The target was an SMI1/KNR4 family protein from Burkholderiaceae.

Target sequence: MSNIDFIHDRETFTPLWERASAGVRMLREKPSTDLLYFDSIDLQTQKFFELIRHLVALKCASDFATLVLKPDPFSYFNFHFGKYPGFIHRANNTDDEFFQFLLEDPGGSLADSFGTNSEHYVVLPLPGDWIIFGDRSWGTGVFYGPADIMECARSFYPFFIEPPERFRIEP

Starting minibinder sequence: SKKDFNRDMRFLANLIALAQERIDQFEATGDKSAETQAFIADNKRFIERIKANMARKKAIFDALQQ

Backbone model:
Amino acid sequence: MSNIDFIHDRETFTPLWERASAGVRMLREKPSTDLLYFDSIDLQTQKFFELIRHLVALKCASDFATLVLKPDPFSYFNFHFGKYPGFIHRANNTDDEFFQFLLEDPGGSLADSFGTNSEHYVVLPLPGDWIIFGDRSWGTGVFYGPADIMECARSFYPFFIEPPERFRIEP
Amino acid sequence: SKKDFNRDMRFLANLIALAQERIDQFEATGDKSAETQAFIADNKRFIERIKANMARKKAIFDALQQ
């Protein structure tokens, strides 16, 4: 059992959701050449997790949030489970806790885990100014941040890809 | 490193096994509803996408070893 849990209160989730939503809108306005792309499956892999940890550490932080934007976190996830589809990984959490939690199902159904039921996901540093957005229907994720963060990501992570030809960022 | 690469490949193989388990469980119910059939189909596509991801990463890893 992971020491990580879904966010239960609206007052904690809503600011993260608003920041994620605004971040995705900002990504839509960036030239595609300013963005880094990855396979959305990579969220569930060790090297990508190490990238996230590395990037938060560059700003002397340790925490990051992962949340779902689609299916709708209020009308679907909260309505069915009384929680919000987001969690915070903190300094004292292990790698295994993160990966195990991605498989955790809020209602005991395999269909509702982050690994299965996160059509759009976002990772946000706490604090920080970079963003990860994943779109599982396109199999594609997007990464953007300040120039120093982008340079670090390029040198650290060898599995960035070219996006599918018609891929568009949709919240 | 080769150790990190092998760990990721094992992790991805475990995701395939999990998705296959989901498929097997739902097929065993005999439920022919559109919802259940869509879920089964989604997991089958997920498996194929994981296999493609693994193949791409192997190609990149092999190129980096040169």

All structures and binding outcomes were computed, so they describe predicted interface quality and were not tested by experiment.

## Step 1: p.Phe39Leu

The main point about p.Phe39Leu was that it left the predicted interaction with the target about the same. Phe39, in the binder's second helix, had rested against target Ala111 and Thr116. The smaller leucine made no lasting contact, while binder Phe46 came to lie against Thr116, which may have offset the loss. The starting design remained the parent sequence, the basis for the next replacement.

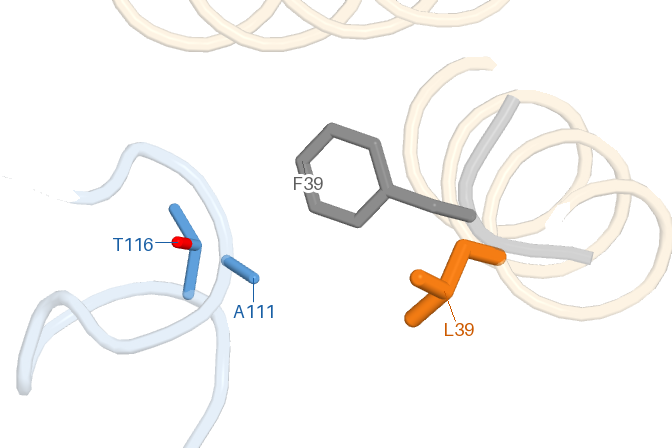
Close-up of p.Phe39Leu, with the old side chain in gray, the new one in orange, and target Ala111 and Thr116 in blue. Throughout, dashed lines are the polar contacts of just the one model drawn; the text follows the consensus of the predictions, so the two can differ.

## Step 2: p.Ile50Val

When p.Ile50Val was modeled, the complex was stabilized. Ile50, in the binder's second helix, had packed against target Ile41, which valine, one carbon smaller, only grazed. Elsewhere, binder Arg7 gained a hydrogen bond to target Gln46 and binder Leu64 reached target Pro158, although binder Phe11 left target Phe99. Removing a little bulk may have let the helices settle more favorably. Val50 was carried forward into the parent sequence.

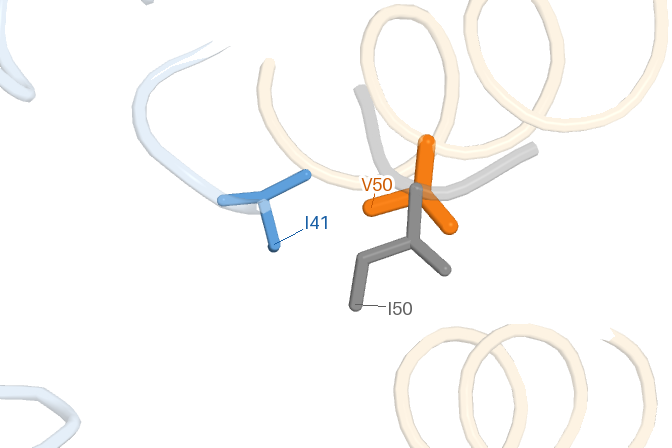
Close-up of p.Ile50Val beside target Ile41.

## Step 3: p.Lys57Gln

What p.Lys57Gln did to predicted binding was weaken it greatly. Lys57, in the binder's second helix, had formed a salt bridge with target Asp42 and lain against target Phe159. With glutamine, the binder could not be placed reliably on the target. Glutamine can form hydrogen bonds but carries no charge, so loss of the ion pair was a likely cause. Lys57 was retained.

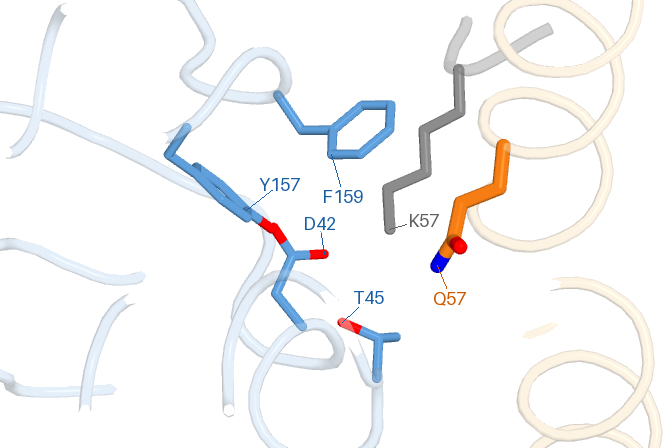
The p.Lys57Gln site with target Asp42, Thr45, Tyr157 and Phe159.

## Step 4: p.Lys57Arg

Grafting p.Lys57Arg onto the parent sequence left its predicted grip on the target essentially unchanged. Arginine preserved the salt bridge to target Asp42 and the packing against Phe159, supporting the idea that positive charge mattered here. It also hydrogen-bonded to target Thr45 and Tyr157, while binder Leu64 lost target Pro158. The added bonds brought no clear net benefit, and lysine stayed.

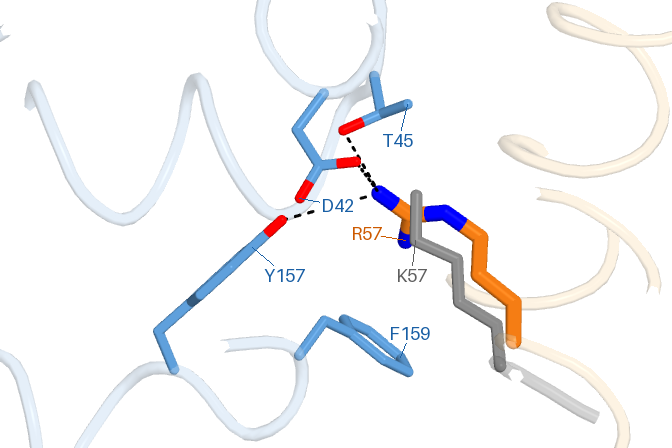
The p.Lys57Arg site with target Asp42, Thr45, Tyr157 and Phe159.

## Step 5: p.Phe5Ile

With p.Phe5Ile, predicted affinity was diminished relative to the parent sequence. Phe5, in the binder's first helix, had no persistent target contact, and isoleucine merely brushed target Phe159. Other contacts actually appeared, including a salt bridge from binder Asp4 to target Lys47, so the contacts did not explain the decline. The replacement was dropped.

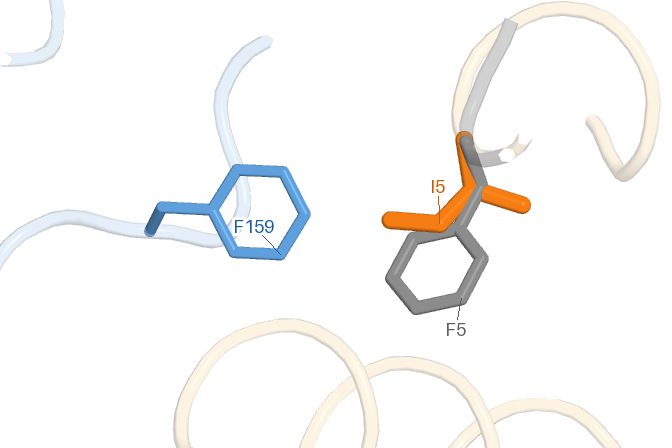
Close-up of p.Phe5Ile with target Phe159.

## Step 6: p.Asn53Lys

The thing to know about p.Asn53Lys was that it severely weakened the predicted interaction. Asn53, in the binder's second helix, had hydrogen-bonded to target Asp39 and Asp42. Lysine might seem a natural partner for these acids, yet the variant gave no trustworthy bound arrangement. The site probably depended on the short reach and bonding geometry of the amide, which a long, flexible cation could not reproduce. Asn53 was kept.

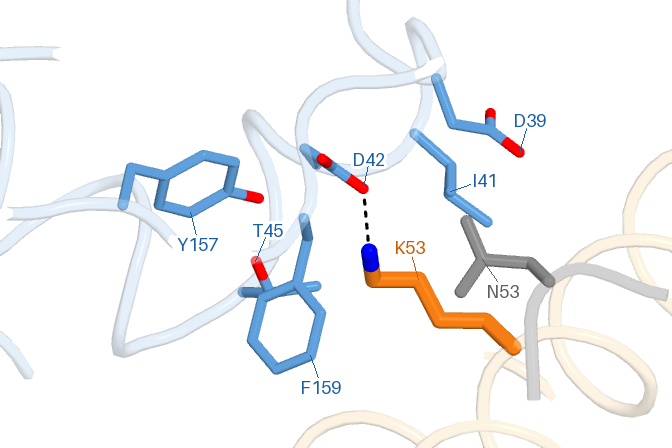
The p.Asn53Lys site with nearby target residues, including Asp39, Ile41 and Asp42.

## Step 7: p.Ile60Lys

When p.Ile60Lys was modeled, the complex was strongly destabilized. Ile60, toward the end of the binder's second helix, had packed against target Phe159, and the lysine variant had no well-defined position on the target. A branched hydrocarbon suits an aromatic neighbor, whereas lysine may have placed a charge where it was poorly solvated. The parent sequence kept Ile60.

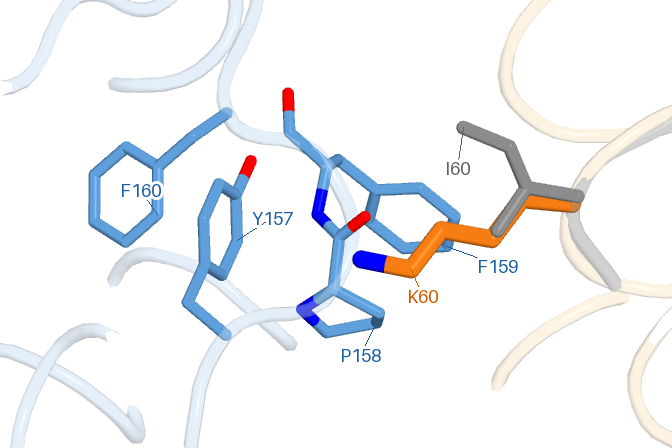
The p.Ile60Lys variant laid onto the parent's pose, with target Tyr157, Pro158, Phe159 and Phe160.

## Step 8: p.Lys57Asn

The effect of p.Lys57Asn on predicted binding was to weaken it sharply. No dependable model of the complex emerged. Asparagine is neutral and much shorter than lysine, so it presumably could neither replace the salt bridge to target Asp42 nor offer as much surface to target Phe159. Lys57 again stayed.

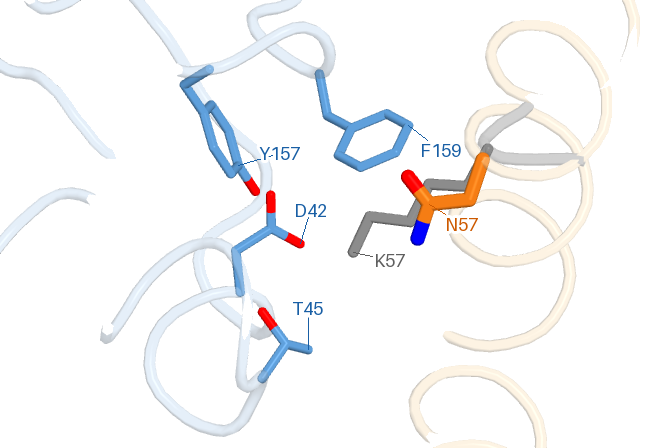
The p.Lys57Asn variant laid onto the parent's pose, with target Asp42, Thr45, Tyr157 and Phe159.

## Step 9: p.Val50Leu

Introducing p.Val50Leu into the parent sequence loosened its predicted grip. Leucine packed against target Ile41 more fully than valine had, but binder Phe46 lost its own contact with Ile41, and binder Leu64 left target Pro158. Leucine is larger and branches farther from the backbone, so it may have gained its contact at its neighbors' expense. Val50 was retained.

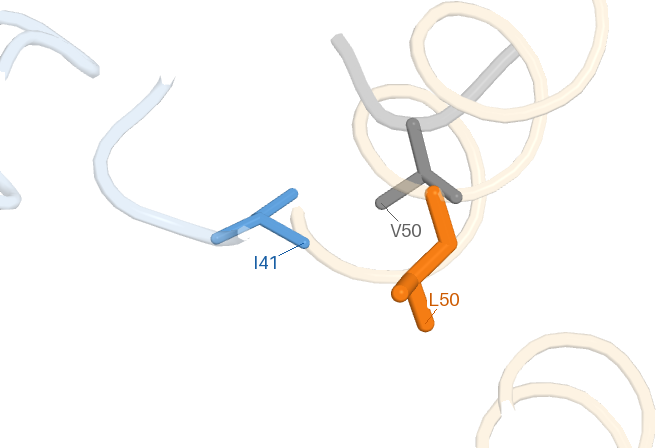
Close-up of p.Val50Leu beside target Ile41.

## Step 10: p.Phe5Trp

With p.Phe5Trp, predicted affinity stayed near that of the parent sequence. Tryptophan made only glancing contact with target Phe159, where binder Phe5 had made no steady contact. Since isoleucine had touched the same residue and fared worse, an aromatic ring may have suited this position for reasons the contacts did not reveal. Phe5 remained.

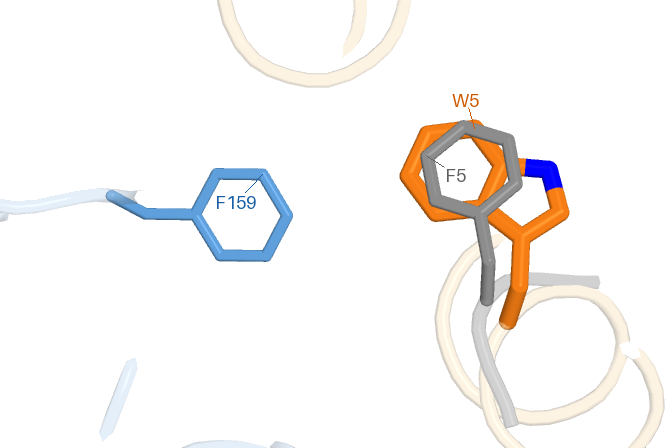
Close-up of p.Phe5Trp with target Phe159.

## Step 11: p.Asp8Tyr

The main point about p.Asp8Tyr was that it greatly weakened the predicted interaction. Asp8, in the binder's first helix, had nestled against target Thr45 and Gln46 and hydrogen-bonded to the backbone of Gln46 and Lys47. A compact carboxylate is well suited to accepting bonds from backbone NH groups, and the bulky tyrosine probably could not take over that role. The variant's placement was uncertain, and Asp8 was kept.

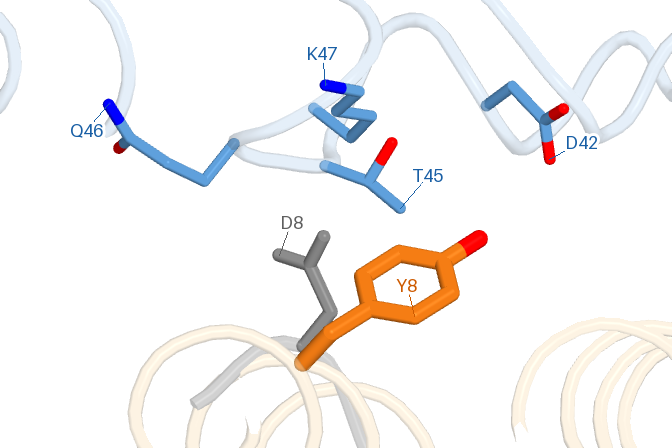
The p.Asp8Tyr variant laid onto the parent's pose, with target Asp42, Thr45, Gln46 and Lys47.

## Step 12: p.Lys57Leu

When p.Lys57Leu was modeled, the complex was severely destabilized. No reliable binding mode was found. Leucine could in principle offer a nonpolar surface to target Phe159, but it had no charge to pair with target Asp42. Together with the glutamine, asparagine and arginine variants, this pointed to a need for a long, positively charged side chain. The parent sequence was unchanged.

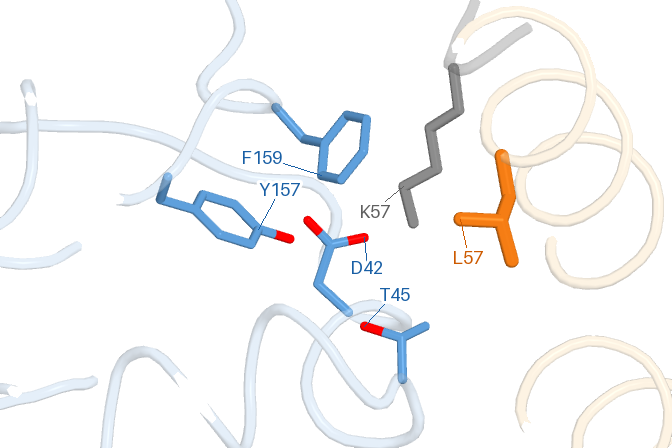
The p.Lys57Leu site with target Asp42, Thr45, Tyr157 and Phe159.

## Step 13: p.Asp8Leu

What p.Asp8Leu did to predicted binding was weaken it by a wide margin. Leucine packed against target Thr45 and Phe159, but the hydrogen bonds to the backbone of target Gln46 and Lys47 disappeared, as did the bond from binder Arg7 to Gln46. Because leucine is much closer to aspartate in shape than tyrosine is, the result suggested that lost polar bonding mattered beyond any effect of bulk. Asp8 stayed.

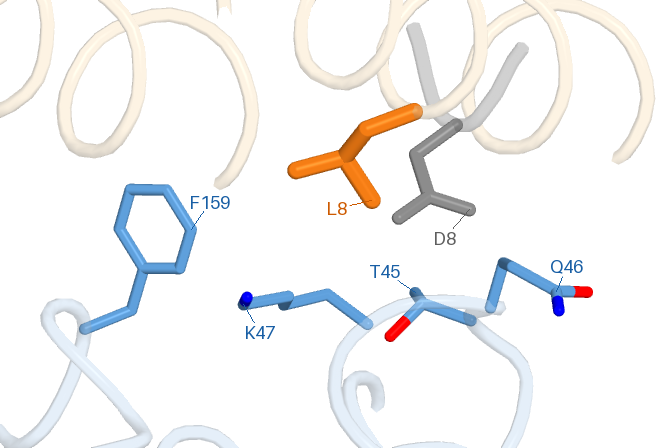
The p.Asp8Leu site with target Thr45, Gln46, Lys47 and Phe159.

## Step 14: p.Phe11Gln

Grafting p.Phe11Gln onto the parent sequence greatly improved its predicted grip. In the parent, Phe11 of the binder's first helix had leaned on target Gln44. Glutamine instead lay against target Thr45 and Gln46 and hydrogen-bonded to the Gln46 backbone. Binder Leu15 and Leu18 also met target Gln44 and Leu103, respectively, while binder Leu64 left target Pro158.

Either the new bond or better seating of the helix without the rigid ring could have accounted for the gain. Gln11 joined Val50 in the parent sequence.

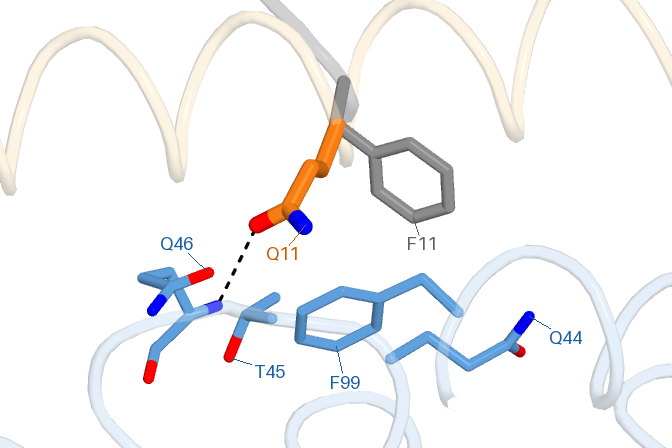
The p.Phe11Gln site with target Gln44, Thr45, Gln46 and Phe99.

## Step 15: p.Phe39Met

With p.Phe39Met, the predicted affinity of the new parent sequence was roughly retained. Binder Phe39 had rested on target Ala111, which methionine only skimmed, and the binder's own Asp42 gained a salt bridge to target Arg136. As with leucine earlier, the result suggested that the ring was dispensable. The replacement was not adopted.

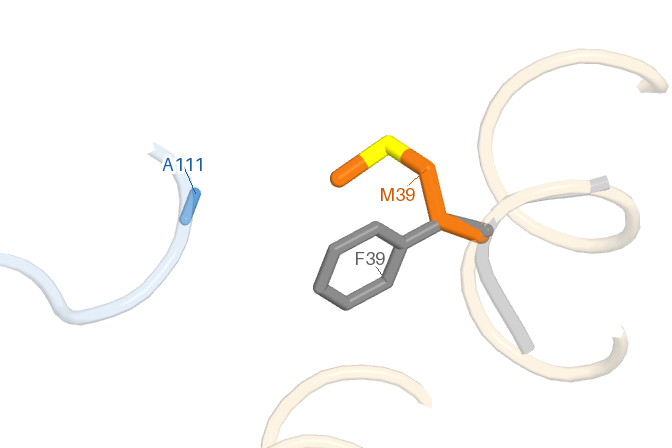
Close-up of p.Phe39Met with target Ala111.

## Step 16: p.Val50His

The thing to know about p.Val50His was that it sharply weakened the predicted interaction. In this parent, binder Val50 packed against target Ile41, and histidine did too. However, binder Leu12 and Leu15 now also met Ile41, binder Asn53 lost its hydrogen bond to target Asp39, and binder Gln11 lost its packing against target Thr45 and Gln46. The larger, more polar ring appeared to disturb the fit of both helices. Val50 was kept.

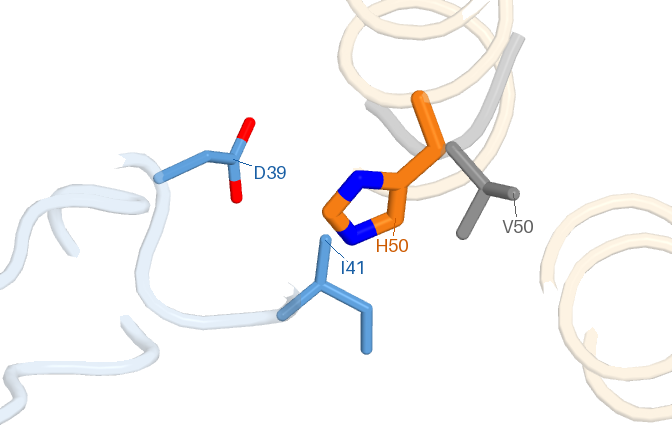
Close-up of p.Val50His with target Asp39 and Ile41.

## Step 17: p.Phe26Trp

When p.Phe26Trp was modeled, the stability of the complex was largely unaffected. Neither ring at this position in the binder's first helix made sustained contact with the target, which probably explained the tolerance. Among the changes elsewhere, binder Arg7 lost its bonds to target Gln46 and Asp96, while binder Asp42 paired with target Arg136. Phe26 remained.

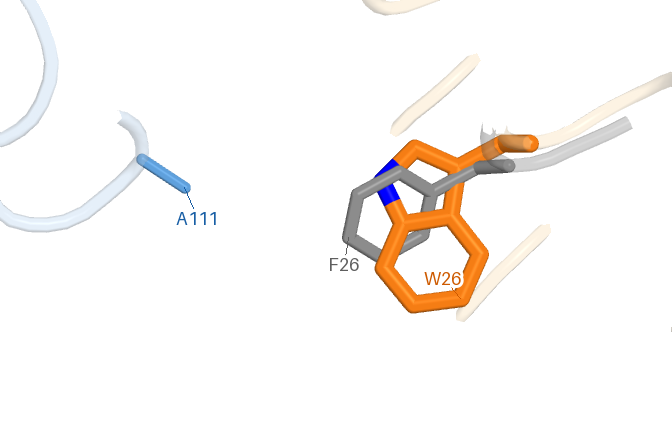
Close-up of p.Phe26Trp with target Ala111.

## Step 18: p.Gln11Met

The effect of p.Gln11Met on predicted binding was to leave it much as it was. Methionine gave up the contacts with target Gln46, including the backbone hydrogen bond, and packed against target Thr45 and Phe99. That bond therefore seemed unlikely to be the whole reason for glutamine's advantage over phenylalanine. A slender, flexible side chain, common to glutamine and methionine, was the more consistent explanation. Gln11 was retained.

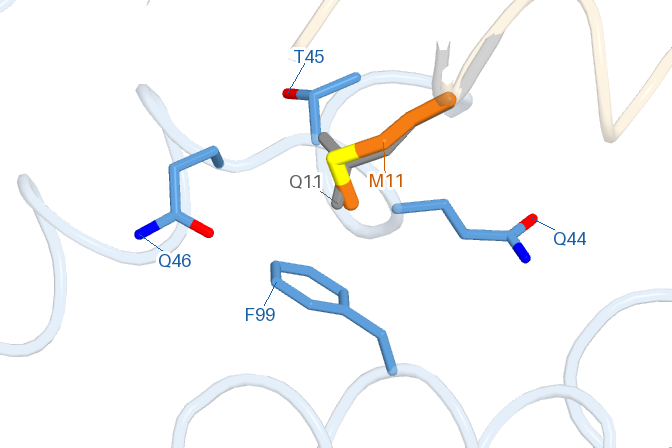
The p.Gln11Met site with target Gln44, Thr45, Gln46 and Phe99.

## The resulting design

The best design in the series carried p.Ile50Val and p.Phe11Gln. It had a confidently modeled interface and ranked far above the starting design in predicted binding.

Final sequence: SKKDFNRDMRQLANLIALAQERIDQFEATGDKSAETQAFIADNKRFIERVKANMARKKAIFDALQQ

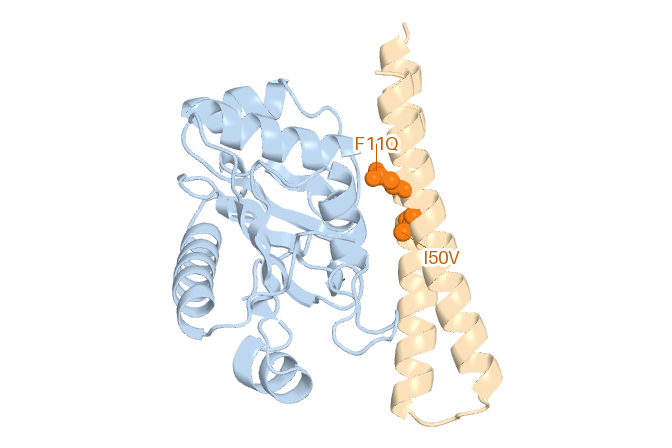
The whole final complex, with the target in pale blue, the binder in pale orange, and binder Gln11 and Val50 as orange spheres.

On the binder's second helix, the predictions favored a short amide at position 53 to bond with target Asp39 and Asp42, lysine or arginine at 57 to pair with target Asp42, and a hydrophobic residue at 60 against target Phe159. At binder position 50, facing target Ile41, the small, nonpolar valine was preferred to isoleucine, leucine and especially histidine.

On the first helix, they favored aspartate at position 8 to engage the backbone of target Gln46 and Lys47, and a flexible glutamine or methionine at 11 beside target Thr45. Binder positions 26 and 39 tolerated the replacements tried, and position 5 accepted tryptophan but fared worse with isoleucine.

The predictions argued most strongly against neutral residues at binder position 57, lysine at 53 or 60, leucine or tyrosine at 8, and bulky rings at 11 or 50. Overall, they favored preserving the polar anchors and surrounding them with side chains compact or flexible enough to let both helices sit against the target.